The target was a ParE-like toxin of a type II ParDE toxin-antitoxin system from Hyphomicrobiales.

Target sequence: MEIVYLPSAVADLQWMRLYYSRVFPQGARRARQHLLATERLLADNPYAGEATGIADVREFPIRRTPFSIIYRVRSRRLEILRVWDQRGDPHKLGF

Starting antibody Fv, with VH and VL each numbered sequentially: VH: EVQLVESGGGLVQPGGSLRLSCAASGFPFDYYDMSWVRQAPGKGPEWVANIKADGDETHYVDSVKGRFTISRDNAKNSLYLQMNSLRAEDTAVYYCARIVRLGNLFGYWGQGTLVTVSS VL: DIQMTQSPSSLSASVGDRVTVTCRASEFINSYLNWYQQKPGKAPKVLIYAASRLRSGVPSRFSGSGSGTDFTLTISSLQPEDFATYYCQQAYSLPWTFGQGTKLEIK

All structures and binding outcomes below were predicted by computer, and none was measured.

## Step 1: VL 31

The first change was VL serine 31 to proline, in CDR-L1. The serine had touched and hydrogen-bonded to target His91. By the model, the variant was about as likely to bind as the starting design, which remained the incumbent. Proline lay against target Asp89 and His91, and this wider contact may have offset the lost hydrogen bond.

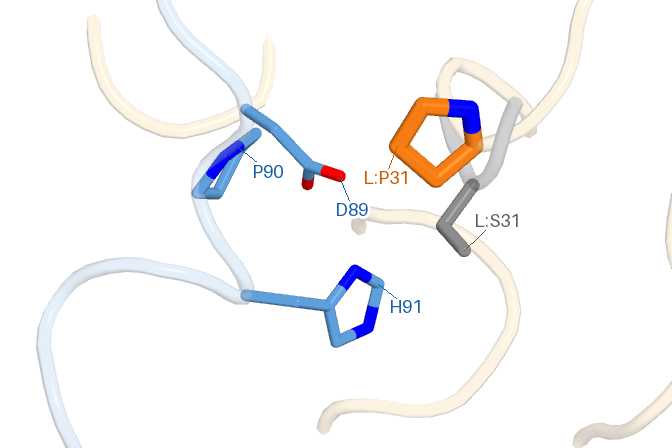
VL serine 31 (gray) to proline (orange), with target Asp89, Pro90 and His91 (blue). Throughout, dashed lines are the polar contacts of just the one model drawn; some don't hold up in repeat predictions, and the text doesn't count them.

## Step 2: VH 100

In CDR-H3, VH valine 100, which rested against target Glu50, was changed to lysine. The model judged binding less likely, and the change was dropped. Lysine kept that contact and formed a salt bridge with target Glu59, but VH Leu102 lost touch with target Thr52. The long side chain may have disturbed the loop's fit more than the charge pair repaid.

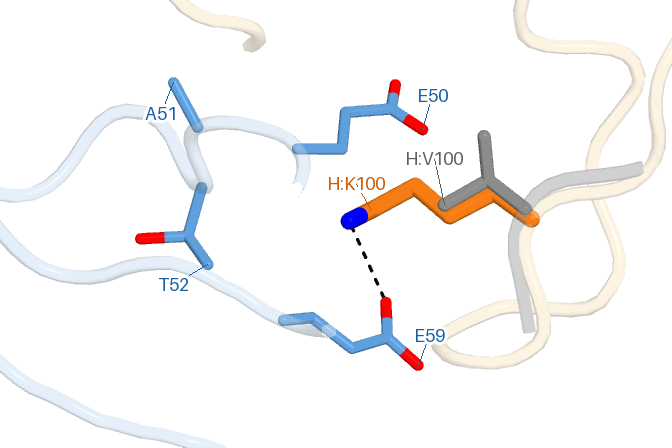
VH valine 100 to lysine, with target Glu50, Ala51, Thr52 and Glu59.

## Step 3: VH 98 and 103, VL 32

This step combined VH arginine 98 to glutamine, VH glycine 103 to aspartate and VL tyrosine 32 to glycine. The arginine had formed a salt bridge with target Glu50, while the glycine had no consistent contact. The tyrosine had leaned on target Pro90 and hydrogen-bonded to the Gly88 backbone.

Predicted binding became far less likely, and the incumbent stood. The model could not place the antibody reliably, leaving no new contacts to interpret. Removing two anchors while adding a charge plausibly did the damage, but the effects could not be separated.

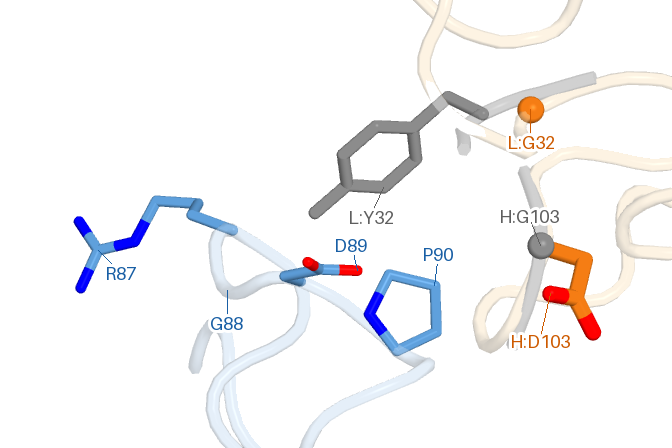
VL tyrosine 32 to glycine and VH glycine 103 to aspartate, with target Arg87 through Pro90.

## Step 4: VL 56

VL serine 56, in CDR-L2, grazed target Ala51 and Gly53 and was changed to aspartate. The modelled likelihood of binding hardly moved, so serine stayed. Aspartate sat more closely against both residues, but neither offered a positive charge to pair with, which probably explained the indifference.

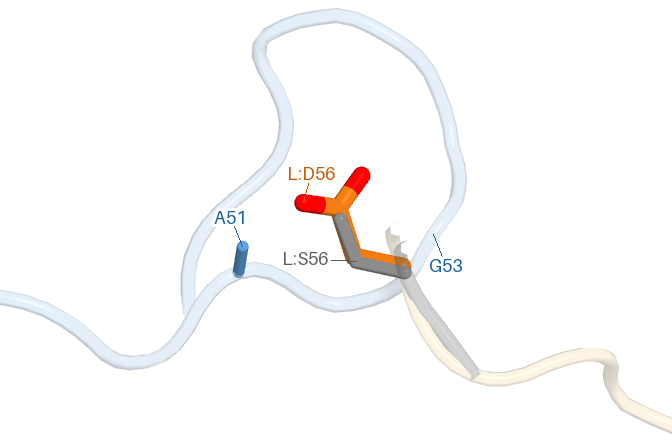
VL serine 56 to aspartate, with target Ala51 and Gly53.

## Step 5: VH 103

VH glycine 103, without a lasting target contact, was changed to phenylalanine. The result was less likely to bind, by the model, and was set aside. The ring reached target Pro90, but VH Leu102 left target Thr52 and VL Arg53 lost its hydrogen bond to the target's Pro90 backbone. CDR-H3 may have needed glycine's small size or flexibility here.

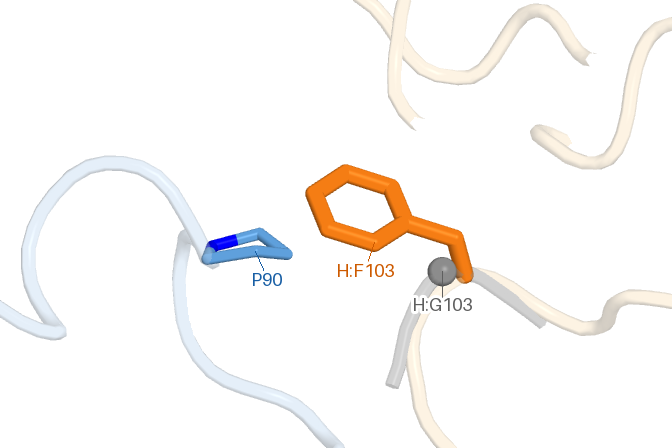
VH glycine 103 to phenylalanine, with target Pro90.

## Step 6: VH 30, 32 and 102

The changes, all in VH, were aspartate 30 to glutamate, tyrosine 32 to methionine and leucine 102 to lysine. The aspartate had paired with target Arg63, and the tyrosine had covered target Phe60 and Pro61. The leucine had nestled among target Thr52, Glu59 and Trp84, its backbone hydrogen-bonded to Glu59.

The model rated this combination far less likely to bind, and it was discarded. Glutamate made no stable contact, while methionine kept the tyrosine's partners. Lysine touched target Thr52, Glu59 and Phe95 but lost Trp84 and the backbone bond. A charge in this partly hydrophobic site was a plausible culprit, though it was not tested alone.

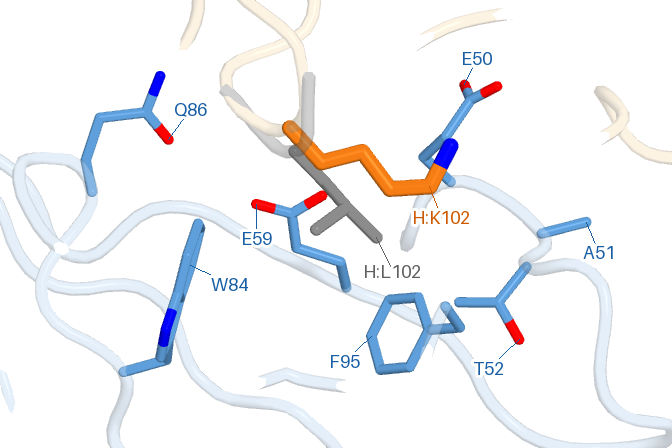
VH leucine 102 to lysine, with target residues including Thr52, Glu59, Trp84 and Phe95.

## Step 7: VL 32

VL tyrosine 32, which contacted target Pro90 and the Gly88 backbone, was changed to arginine. Binding was more likely in the model, and this design became the incumbent. Arginine gave up Pro90 but hydrogen-bonded to the backbones of both target Arg87 and Gly88. Its long reach and multiple hydrogen-bond donors probably suited the exposed carbonyls of this loop.

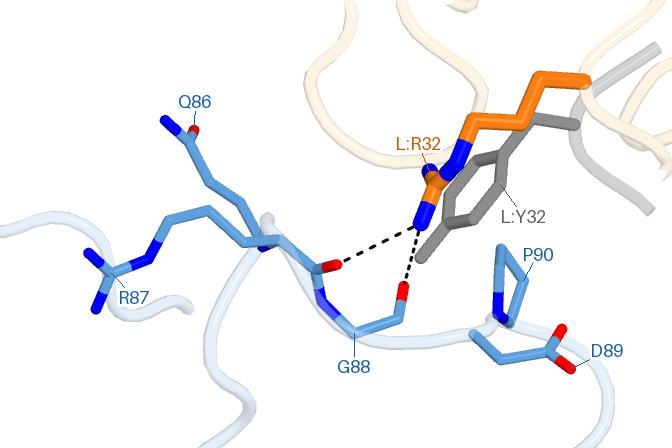
VL tyrosine 32 to arginine, with target Gln86 through Pro90.

## Step 8: VH 32 and 102, VL 56

Next came VH tyrosine 32 to tryptophan, VH leucine 102 to serine and VL serine 56 to phenylalanine. In the incumbent, the tyrosine met target Phe60 and Pro61; the leucine met target Thr52, Glu59, Trp84 and Pro90; and the serine met target Ala51.

Together they made binding less likely, by the model, and none was kept. Tryptophan added target Glu50, and phenylalanine added target Ala55 and a backbone bond to Thr52. VH Ser102 hydrogen-bonded to target Glu59 and still touched Trp84, but no longer reached Thr52 or Pro90. Losing leucine's nonpolar bulk may have outweighed the gains.

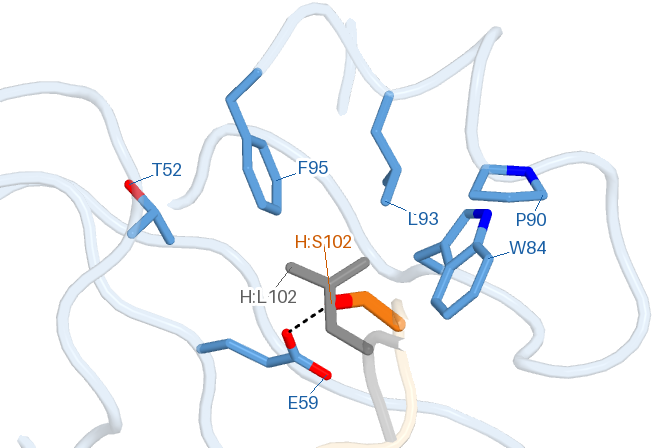
VH leucine 102 to serine, with target residues including Thr52, Glu59, Trp84 and Pro90.

## Step 9: VH 100

VH valine 100, still resting on target Glu50, was changed to threonine. The model found the variant more likely to bind, making it the new incumbent. Threonine preserved the contact and added a hydrogen bond to Glu50. Being nearly the same shape as valine, it apparently supplied a polar partner without the disturbance that lysine had caused.

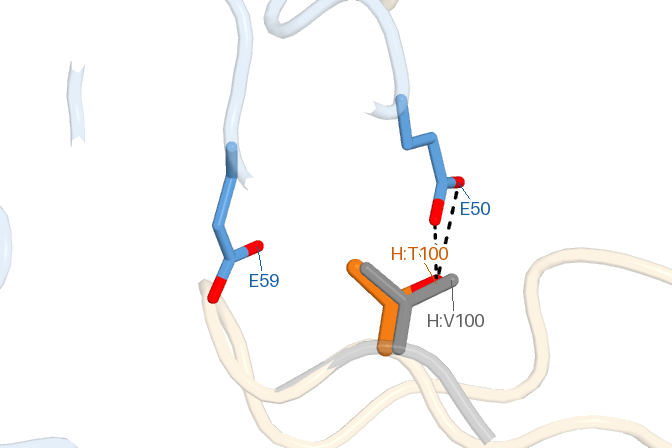
VH valine 100 to threonine, with target Glu50 and Glu59.

## Step 10: VH 98

VH arginine 98, a salt-bridge partner of target Glu50, was changed to histidine. This left the design less likely to bind in the prediction, so arginine was retained. Histidine touched and hydrogen-bonded to Glu50, while VH Tyr32 shifted its contact from target Phe60 to Glu50. A shorter, mostly neutral side chain was probably a poor substitute for the charge pair.

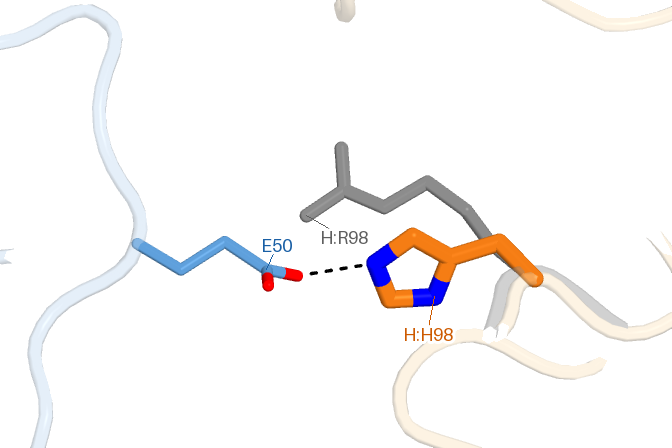
VH arginine 98 to histidine, with target Glu50.

## Step 11: VH 32, VL 31 and 55

VH tyrosine 32 to phenylalanine was combined with VL serine 31 to arginine and VL arginine 55 to phenylalanine. The tyrosine had lain on target Phe60 and Pro61, the serine had only brushed target His91, and the arginine had formed another salt bridge with target Glu50.

By the model, the chance of binding fell, and the incumbent was unchanged. VH Phe32 kept both contacts, and VL Arg31 settled against target His91. VL Phe55 still touched target Glu50 but could not balance its charge, the most evident possible cause.

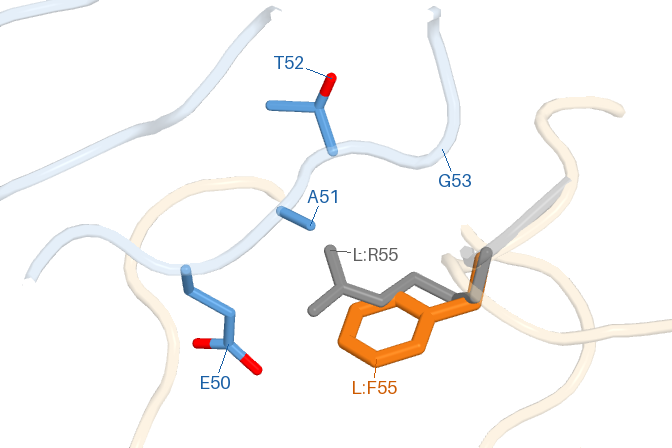
VL arginine 55 to phenylalanine, with target Glu50 through Gly53.

## Step 12: VH 28, VL 32 and 55

This step made the changes VH proline 28 to phenylalanine, VL arginine 32 to tyrosine and VL arginine 55 to tyrosine. The proline had touched target Phe60. VL Arg32 had held the target backbone at Arg87 and Gly88, and VL Arg55 had paired with target Glu50.

The variant was less likely to bind, according to the model, and was not pursued. Phenylalanine spread across target Leu41, Asn45, Ala48 and Phe60. However, VL Tyr32 traded the bond to target Arg87 for contact with Pro90, reversing step 7, and VL Tyr55 offered target Glu50 a hydrogen bond in place of a salt bridge. The lost arginines could have masked any benefit from the phenylalanine.

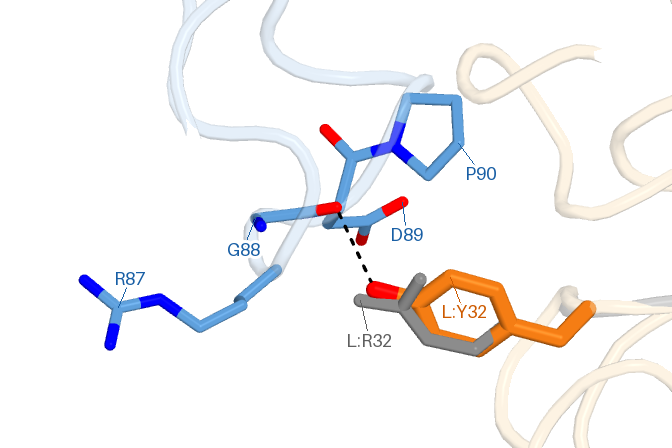
VL arginine 32 to tyrosine, with target Arg87 through Pro90.

## Step 13: VH 28 and 30, VL 31

VH proline 28 to phenylalanine was now joined by VH aspartate 30 to asparagine and VL serine 31 to tyrosine. The old residues had, respectively, touched target Phe60, formed a salt bridge with target Arg63 and skimmed target His91.

The model considered this design more likely to bind, and it replaced the incumbent. Phenylalanine again covered target Leu41, Asn45, Ala48 and Phe60, while tyrosine lay along target Asp89, Pro90 and His91. Asparagine scarcely reached target Arg63, but VH Asp56 gained a salt bridge with target Arg64. Broader aromatic contact probably helped, although no single change could be credited.

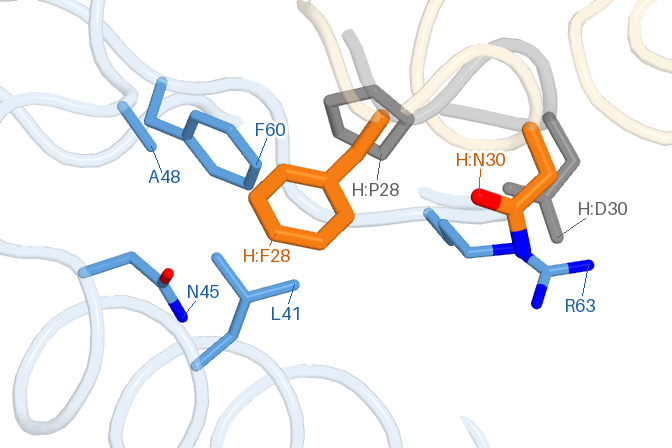
VH proline 28 to phenylalanine and aspartate 30 to asparagine, with target Leu41, Asn45, Ala48, Phe60 and Arg63.

## Step 14: VL 50

VL alanine 50 was changed to serine. It had touched target Pro90 and hydrogen-bonded through its backbone to target His91. Binding was about equally likely in the model, and alanine remained. Serine reproduced both interactions, and its hydroxyl apparently added nothing useful.

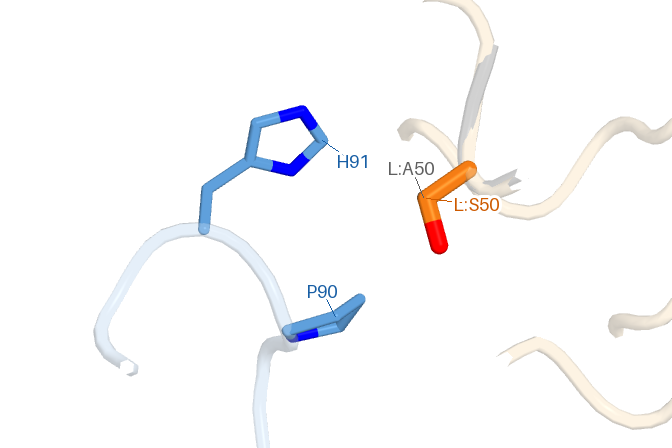
VL alanine 50 to serine, with target Pro90 and His91.

## Step 15: VH 31, 32 and 108

In VH, the changes were tyrosine 31 to arginine, tyrosine 32 to asparagine and tyrosine 108 to asparagine. The first had contacted target Leu41, Phe60 and Arg63; the second, target Phe60 and Pro61; and the third, target Glu50.

Modelled binding was less likely, so all three tyrosines stayed. Arginine hydrogen-bonded to target Thr38 and the Pro61 backbone but lost Leu41, and both asparagines made only glancing contact. The new polar bonds seemingly could not replace the surface the rings had covered.

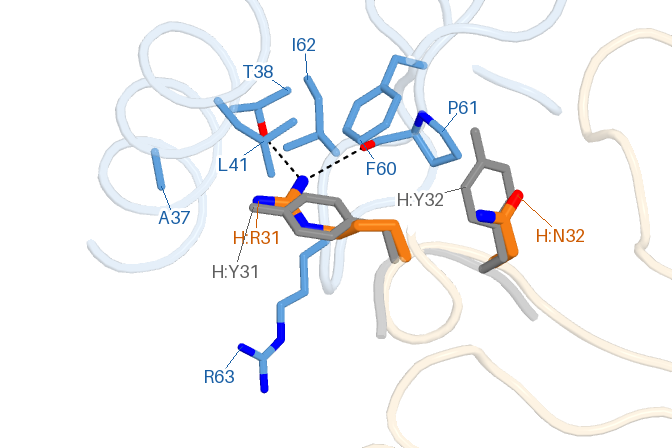
VH tyrosine 31 to arginine and tyrosine 32 to asparagine, with target residues including Thr38, Leu41, Phe60, Pro61 and Arg63.

## Step 16: VH 101

VH arginine 101 was changed to proline. It had touched target Pro61 and Gln86 and hydrogen-bonded to Gln86 and the backbones of Thr65 and Phe67. The model saw little difference in the likelihood of binding, and the incumbent held. Proline touched only target Glu59 and Gln86, with none of those bonds. The contacts did not explain why so large a loss was tolerated.

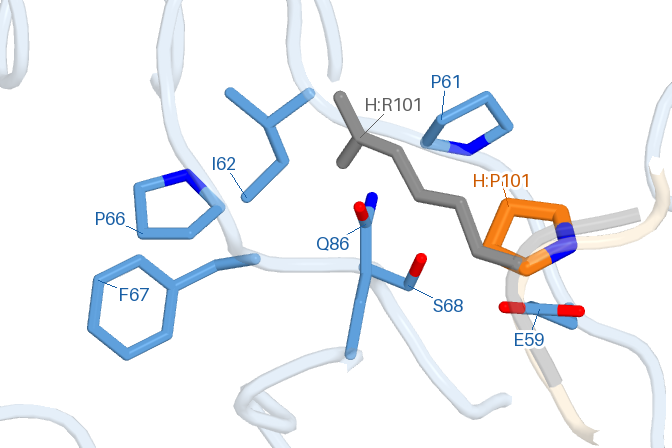
VH arginine 101 to proline, with target residues including Glu59, Pro61, Phe67 and Gln86.

## What the predictions favored

The best design was that of step 13, carrying VH Phe28, Asn30 and Thr100 with VL Tyr31 and Arg32. It had a confidently predicted interface and, by the model, was far more likely to bind than the start.

Final sequence: VH: EVQLVESGGGLVQPGGSLRLSCAASGFFFNYYDMSWVRQAPGKGPEWVANIKADGDETHYVDSVKGRFTISRDNAKNSLYLQMNSLRAEDTAVYYCARITRLGNLFGYWGQGTLVTVSS VL: DIQMTQSPSSLSASVGDRVTVTCRASEFINYRLNWYQQKPGKAPKVLIYAASRLRSGVPSRFSGSGSGTDFTLTISSLQPEDFATYYCQQAYSLPWTFGQGTKLEIK

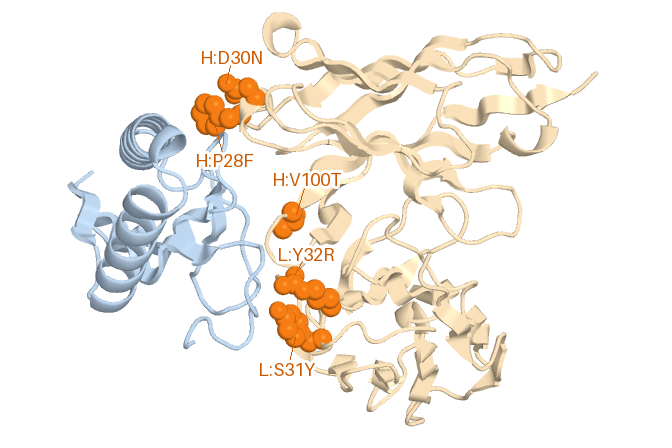
The final complex, with the target pale blue, the binder pale orange and the changed side chains as orange spheres.

Around target Glu50, the predictions favored positive charge from VH Arg98 and VL Arg55, with a compact hydrogen-bond donor at VH 100. The hydrophobic patch formed by the target's helical Leu41 and the strand residues Phe60 and Pro61 appeared to suit aromatic rings at VH 28, 31 and 32. The target loop from Arg87 to His91 was best met by arginine at VL 32, with tyrosine at VL 31 alongside. Leucine at VH 102 fitted beside target Thr52 and Trp84, and VH Asp54 and Asp56 paired with target Arg64.

The predictions argued against lysine at VH 100, bulk at VH 103 and histidine at VH 98. With less certainty, because the changes came in groups, they also disfavored removing the charge at VL 55, making VH 102 polar or charged, and trading the VH tyrosines for polar side chains.